The target is proteasome assembly chaperone 4 from Hymenoptera, possibly a single domain of it, and the starting design is a 67-residue minibinder with three helices.

Target: MDRTMAEPKNIDPELVTCSFKCHNILTIVGDIKISCQMIKMKDSYYIWVGDIVDSVMNDLSLALISDYEKVPISTKLMGSAIDSTSINMAARLATKLGKPVYISFNIKADKLSIPAIEKKLSQEISNSLALLEK

Starting design: DDDDDDDDDDDEASRRLREELIAAFERRLSAGFPKIYKSIKKKIEKMSPRRLRRMSVFAKELAADDN

Predicted complex (target, then binder):
């Protein structure tokens, strides 16, 4: 039967210490409970935003800071081109943090809710990433 | 679909990139965020080589070590 006892088959994370400079937060915008999971990388940040119950990664956008342009350059790396939320968030956060930002936005919300979600999350993420800089 | 696969059909470069991407995500996400890792791993396993190449910059950032 067998020795792969790890039926879960996963590392035992035991709430992993953030040895890779990562951090998570849980927040609520309107009635929507949102999980943000963030990793500081060598020259950039990775930020996953999603539903705590359904942790999928269906979307990824990148924003870069350039000396040539006043606004960041943003592009979608994975996911639907119609949904611009991660592109917009990445651009705003890259401007605020001064570094490239990768955003994976996986919240399903109506169009009218998105601006409030984006605003609240950008504030929370900026605050949390300041902690990762220590 | 895998039409791009004609010349990119899981050749060695694509296999290495897929392995690198999975390893990078595993290193950064599997211990702390295992469900996110499982989700992206499944997508990477099915990604066309063209999509893998779009992700390659991100893979290098995820794998980077600042020793």
């Amino acid at each position: 039967m067998d020795r792969t006892m790890a039926e879960p088959k996963n590392i035992d994370p035991e709430l992993v210490t953030c040895s890779f400079k990562c951090h998570n937060i849980l927040t609520i915008v309107g009635d929507i409970k949102i999980s943000c999971q963030m990793i500081k990388m060598k020259d950039s940040y990775y930020i996953w935003v999603g539903d705590i119950v359904d942790s999928v990664m269906n979307d990824l956008s990148l924003a870069l800071i350039s000396d040539y342009e006043k606004v960041p350059i943003s592009t979608k790396l994975m996911g639907s081109a119609i949904d611009s939320t991660s592109i917009n968030m990445a651009a705003r956060l890259a401007t605020k943090l001064g570094k490239p930002v990768y955003i994976s936005f996986n919240i399903k919300a109506d169009k009218l809710s998105i601006p409030a979600i984006e605003k609240k999350l950008s504030q929370e993420i900026s605050n949390s990433l300041a902690l990762l800089e220590k | 679909d895998d039409d791009d696969d004609d010349d990119d059909d899981d050749d060695e470069a694509s296999r290495r990139l897929r392995e690198e991407l999975i390893a990078a995500f595993e290193r950064r996400l599997s211990a702390g965020f295992p469900k996110i890792y499982k989700s992206i791993k499944k997508k990477i396993e099915k990604m066309s080589p063209r999509r893998l190449r779009r992700m390659s910059v991100f893979a290098k950032e995820l794998a980077a070590d600042d020793n």

The binder lies against the target's strands and loops. Its first helix reaches target F20 and I39, its second covers target W48, M57 and M78, and its third sets F58 among target M41, Y46, L60 and Y102. All structures and binding changes here come from computation, with nothing measured in the lab.

Every swap is in the binder, and each candidate is made from and compared with the running best, initially the starting design.

## Candidate 1

What does F25E+F58L do in the first and third helices?

Prediction: Binding weakens greatly, and no reliable pose emerges. F25 had rested on target M57, and F58 on target M41, Y46, L60 and Y102. Adding charge at one nonpolar contact and shrinking the other could each be costly.

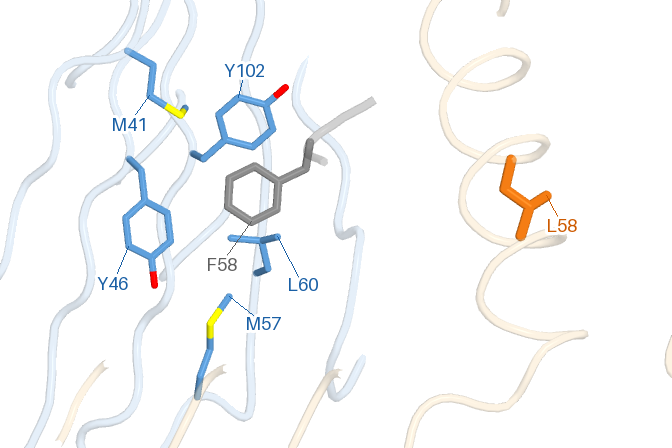
F58L, overlaid on the earlier pose, near target M41, Y46, L60 and Y102, with the old side chain gray, the new one orange and target residues blue. Throughout, dashed lines are the polar contacts of just the one model drawn; only those that persist from model to model count as bonds in the text.

## Candidate 2

How does F33M+A64S fare?

Prediction: Affinity rises. In the loop after the first helix, F33 touched target Q37; flexible M33 also reaches target I39, which may explain the gain. S64 loses alanine's faint touch on target K42, while binder E61 now leans on target S44. Both swaps enter the running best.

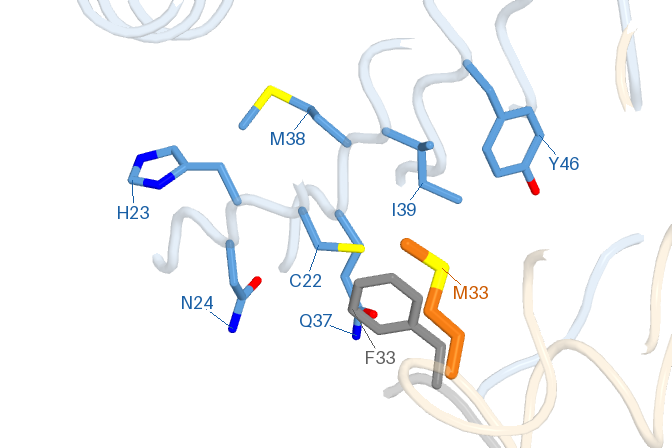
F33M beside target C22, Q37, I39 and Y46.

## Candidate 3

What follows from S39E+N67I?

Prediction: Affinity falls sharply, leaving the placement uncertain. S39, in the second helix, sat against target V56 and hydrogen-bonded to the backbone of target M57. Glutamate may be too long for that spot. Terminal N67 only grazed target K42.

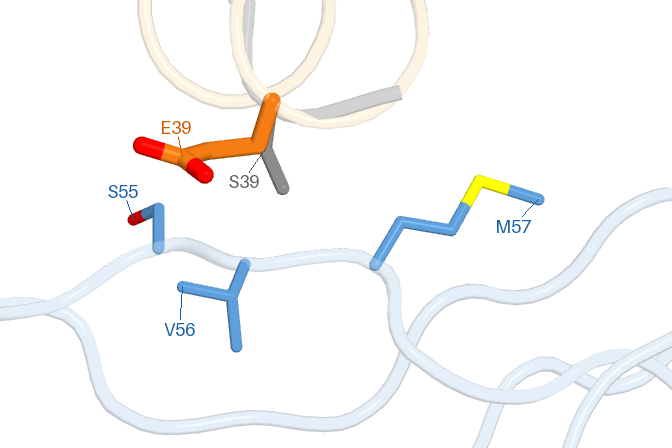
S39E, overlaid on the earlier pose, with target S55, V56 and M57.

## Candidate 4

What happens with R27E+F58L?

Prediction: Binding is greatly reduced, with no dependable pose. R27E reverses a first-helix charge beside target F20, and F58L again removes the ring from the target's Y46, L60 and Y102 pocket. The recurrence casts suspicion on F58L, though it is never tested alone.

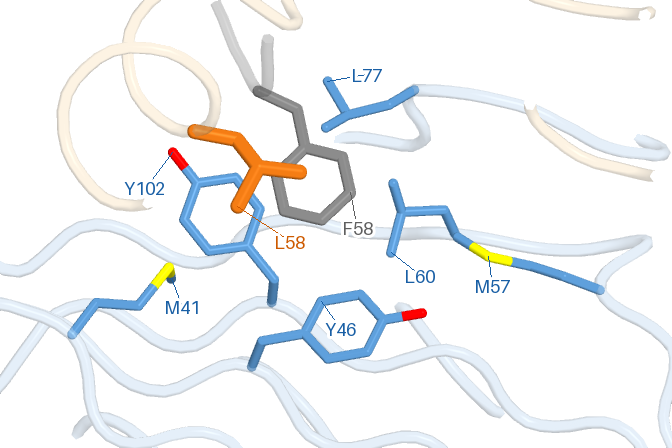
F58L among target M41, Y46, L60 and Y102.

## Candidate 5

How does the second helix take K35D+I36T?

Prediction: The pair weakens binding severely, and the binder finds no convincing position. K35 lay against target S55, and I36 against target W48 and M57. Shorter, acidic aspartate and more polar threonine probably cover that surface less well.

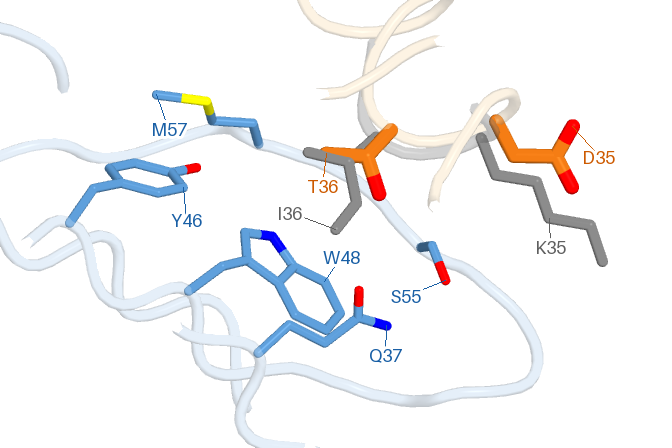
K35D+I36T, overlaid on the earlier pose, near target W48, S55 and M57.

## Candidate 6

What comes of S39Y+D66Y?

Prediction: Affinity drops steeply, and the pose is unresolved. D66, in the tail, only brushed target K40 and M41, so S39 is the likelier cause. Like glutamate, tyrosine may crowd the place where serine bonds to the target M57 backbone.

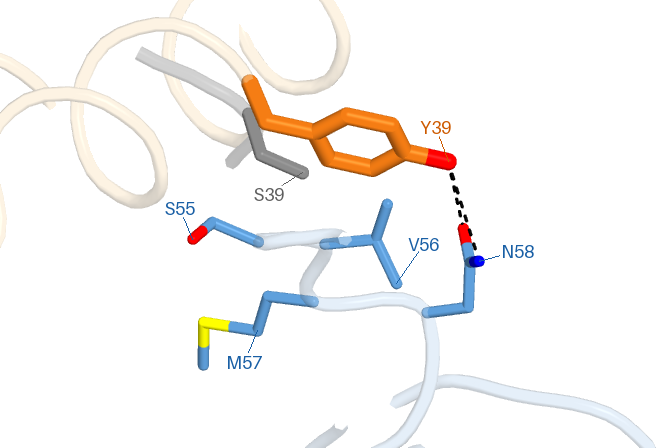
S39Y beside target S55, V56, M57 and N58.

## Candidate 7

What is the effect of A31L+I40V?

Prediction: Binding is reduced. L31, in the first helix, gains contact with target C18, but V40, in the second, keeps only target M57 where isoleucine also reached target M78. The shorter side chain's loss plausibly outweighs the gain.

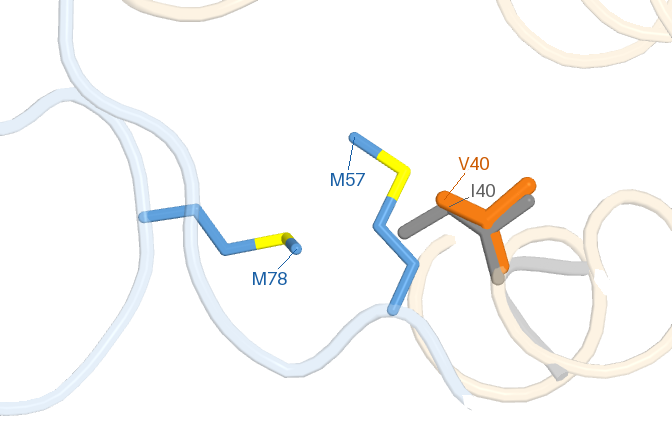
I40V with target M57 and M78.

## Candidate 8

Where does F58M+D66L lead?

Prediction: Affinity falls. M58 still meets target Y46, L60 and Y102 but loses target M41, suggesting that methionine fills the pocket less well than a ring. L66 only skims target F20 and K42, and binder E61 no longer rests on target S44.

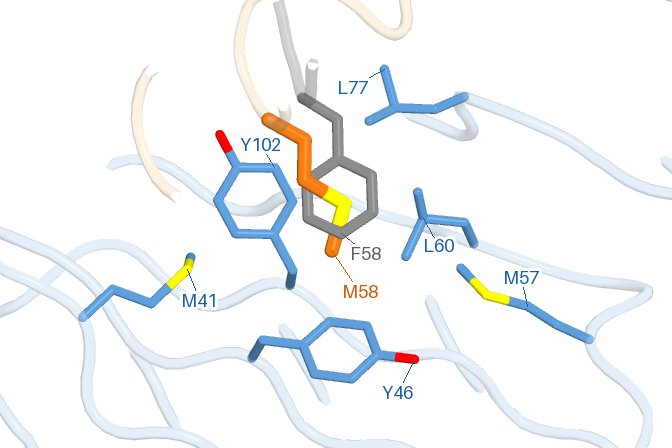
F58M among target M41, Y46, L60 and Y102.

## Candidate 9

How does binding respond to R28E+L62I?

Prediction: It weakens drastically, with no trustworthy pose. R28, in the first helix, lay on target F20, and L62, in the third, on target M41. Glutamate shortens the side chain and reverses its charge, while isoleucine branches near the backbone and suits helices less. Either could be responsible.

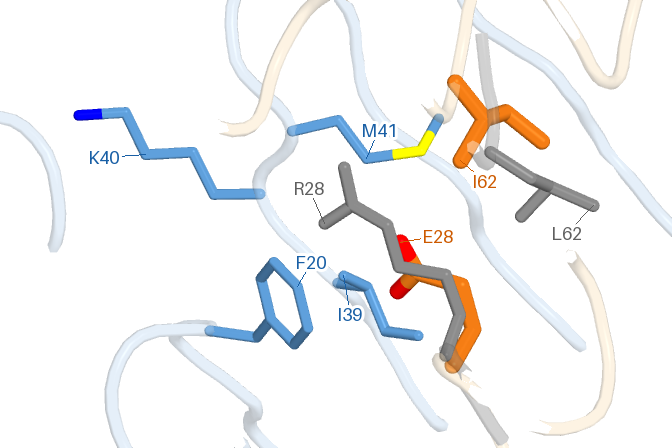
R28E+L62I, overlaid on the earlier pose, near target F20, I39 and M41.

## Candidate 10

What does E20Y+A24V do in the first helix?

Prediction: Binding is improved. Neither position touches the target consistently before or after, and binder F25 and R51 lose their contacts with target M57 and M78, respectively. The contacts do not explain this gain. Both swaps are carried forward.

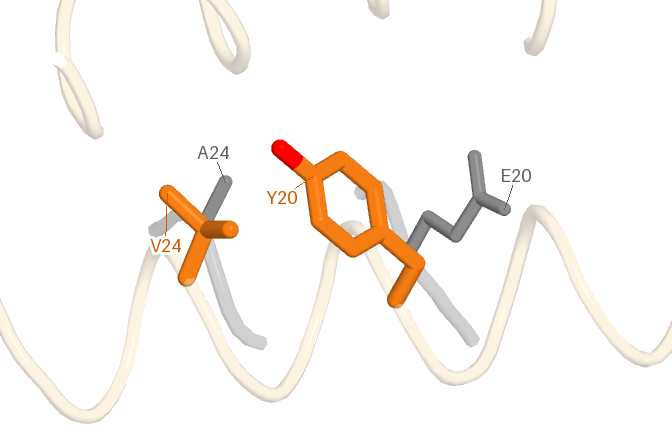
E20Y+A24V, with no target residue close enough to draw.

## Candidate 11

What about I40L+D65N?

Prediction: The pair strengthens binding. L40 keeps isoleucine's contacts with target M57 and M78. In the tail, D65 hardly reached target K42, whereas N65 hydrogen-bonds to its backbone and nestles against target F20 and M41, perhaps because a neutral amide tolerates nonpolar neighbors better.

Meanwhile, binder F58 loses target M41, and binder E61 loses hydrogen bonds to the backbone of target K42 and D43. Both swaps join the running best.

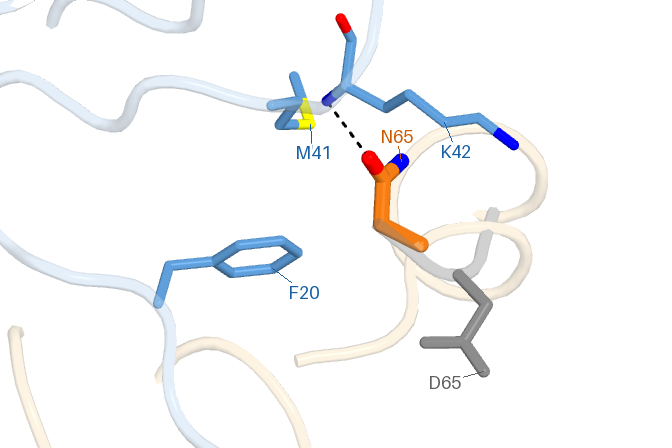
D65N with target F20, M41 and K42.

## Candidate 12

How does the first helix handle F25Y+R27Q?

Prediction: Binding is essentially unchanged. Position 25 has no lasting target contact with either ring. R27 by now only grazes target S19, and Q27 forms a backbone hydrogen bond with it, to no evident benefit. Neither swap is kept.

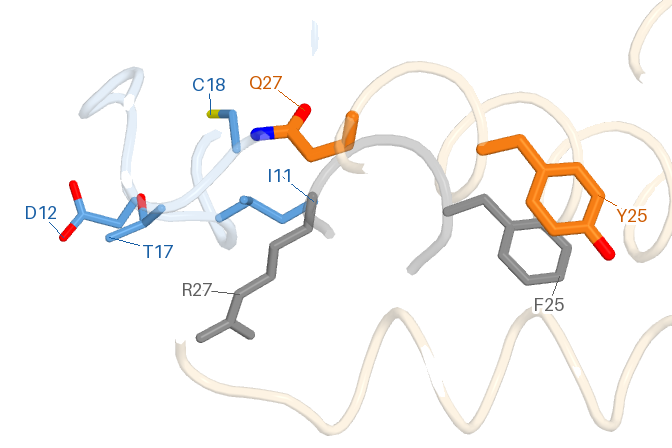
F25Y+R27Q near target I11, D12, T17 and C18.

## Candidate 13

What results from M33I+N65D?

Prediction: Affinity declines. M33 had spanned target C22, Q37, I39 and Y46, but branched I33 reaches only Q37. D65 keeps the bond to the target K42 backbone yet leaves target F20 and M41. Lost nonpolar contact at either site could account for the decline, despite binder E61 regaining its bond to the target D43 backbone.

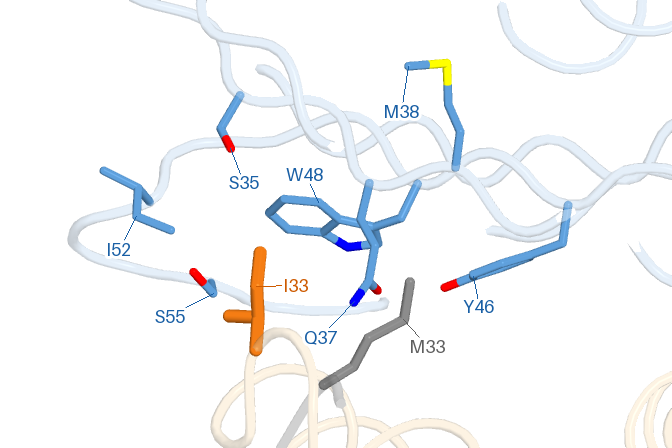
M33I near target Q37, M38, Y46 and W48.

## Candidate 14

What does F58V+L62V do to the third helix's hold?

Prediction: Binding is much reduced, and no clear pose remains. F58 had contacted target Y46, L60 and Y102, and L62 target F20. Valine is smaller than both and less comfortable in helices, so reach and helix stability may both suffer.

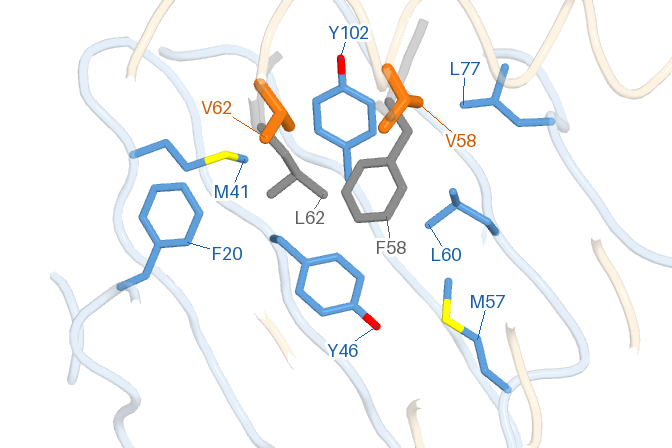
F58V+L62V, overlaid on the earlier pose, near target F20, Y46, L60 and Y102.

## Candidate 15

How does R28L+E61K turn out?

Prediction: Affinity falls a long way. L28 stays on target F20 but lacks arginine's hydrogen bond to the target C18 backbone. K61 stays on target M41 and Y102 but lacks glutamate's bond to target S44. Nonpolar contact alone seems insufficient, though the two losses cannot be weighed separately.

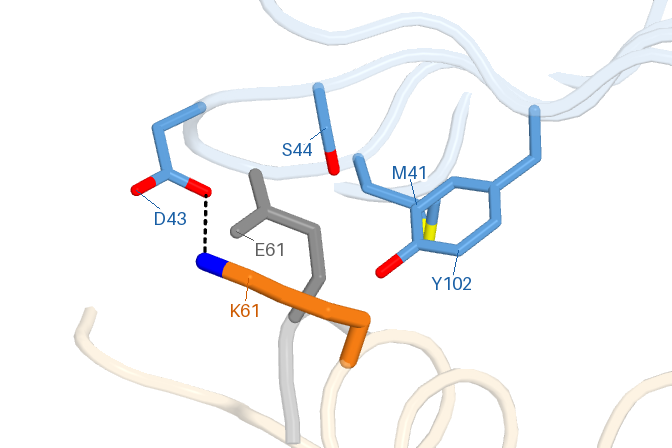
E61K with target M41, D43, S44 and Y102.

## Candidate 16

What changes with A31T+K38G?

Prediction: Affinity holds about level. A31 only brushed target S19, while T31 rests on target T17, and binder N65 adds contact with target K42. Position 38, in the second helix, has no regular target contact either way. These peripheral changes seem to matter little and are not kept.

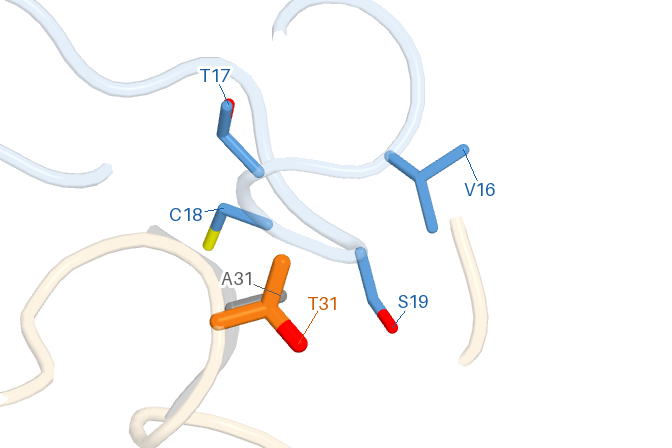
A31T beside target V16, T17, C18 and S19.

## What this target wants

The overall best is candidate 11, carrying E20Y+A24V+F33M+I40L+A64S+D65N. Its modelled interface is confident, and its predicted binding is far stronger than the starting design's.

Final design: DDDDDDDDDDDEASRRLREYLIAVFERRLSAGMPKIYKSLKKKIEKMSPRRLRRMSVFAKELASNDN

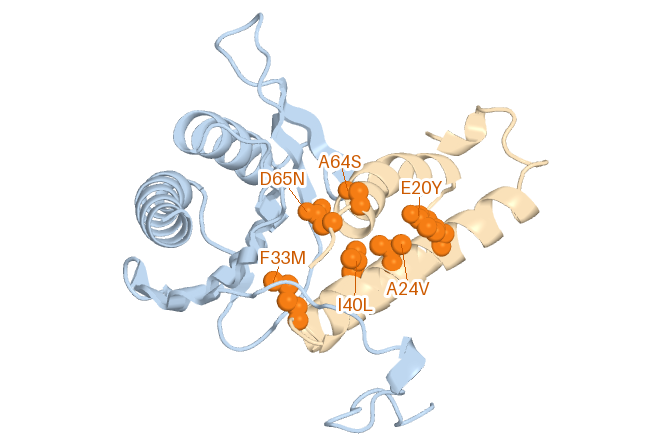
The final complex, with the target pale blue, the binder pale orange and side chains that differ from the start as orange spheres.

The predictions favor broad nonpolar coverage, although swaps always came in pairs, so individual preferences are inferred. Binder position 58 suits an aromatic ring against target Y46, L60 and Y102. Position 33 suits flexible methionine reaching target I39, and position 40 a leucine or isoleucine spanning target M57 and M78. Binder I36 covers target W48 and M57, and L62 covers target F20. Binder M47 and M55, never varied, also meet target M78.

Hydrogen bonds complete the interface. The predictions favor small S39 at the target M57 backbone, long R28 at the target C18 backbone, E61 at target S44, and neutral N65 at the target K42 backbone. Binder K43 and R54, also untested, bond to target N58 and T75, respectively.

They argue against bulk at binder position 39, smaller side chains at 40 or 58, branching near the backbone at 33 or 62, added polarity at 36, and charge reversal at 28, 35 or 61.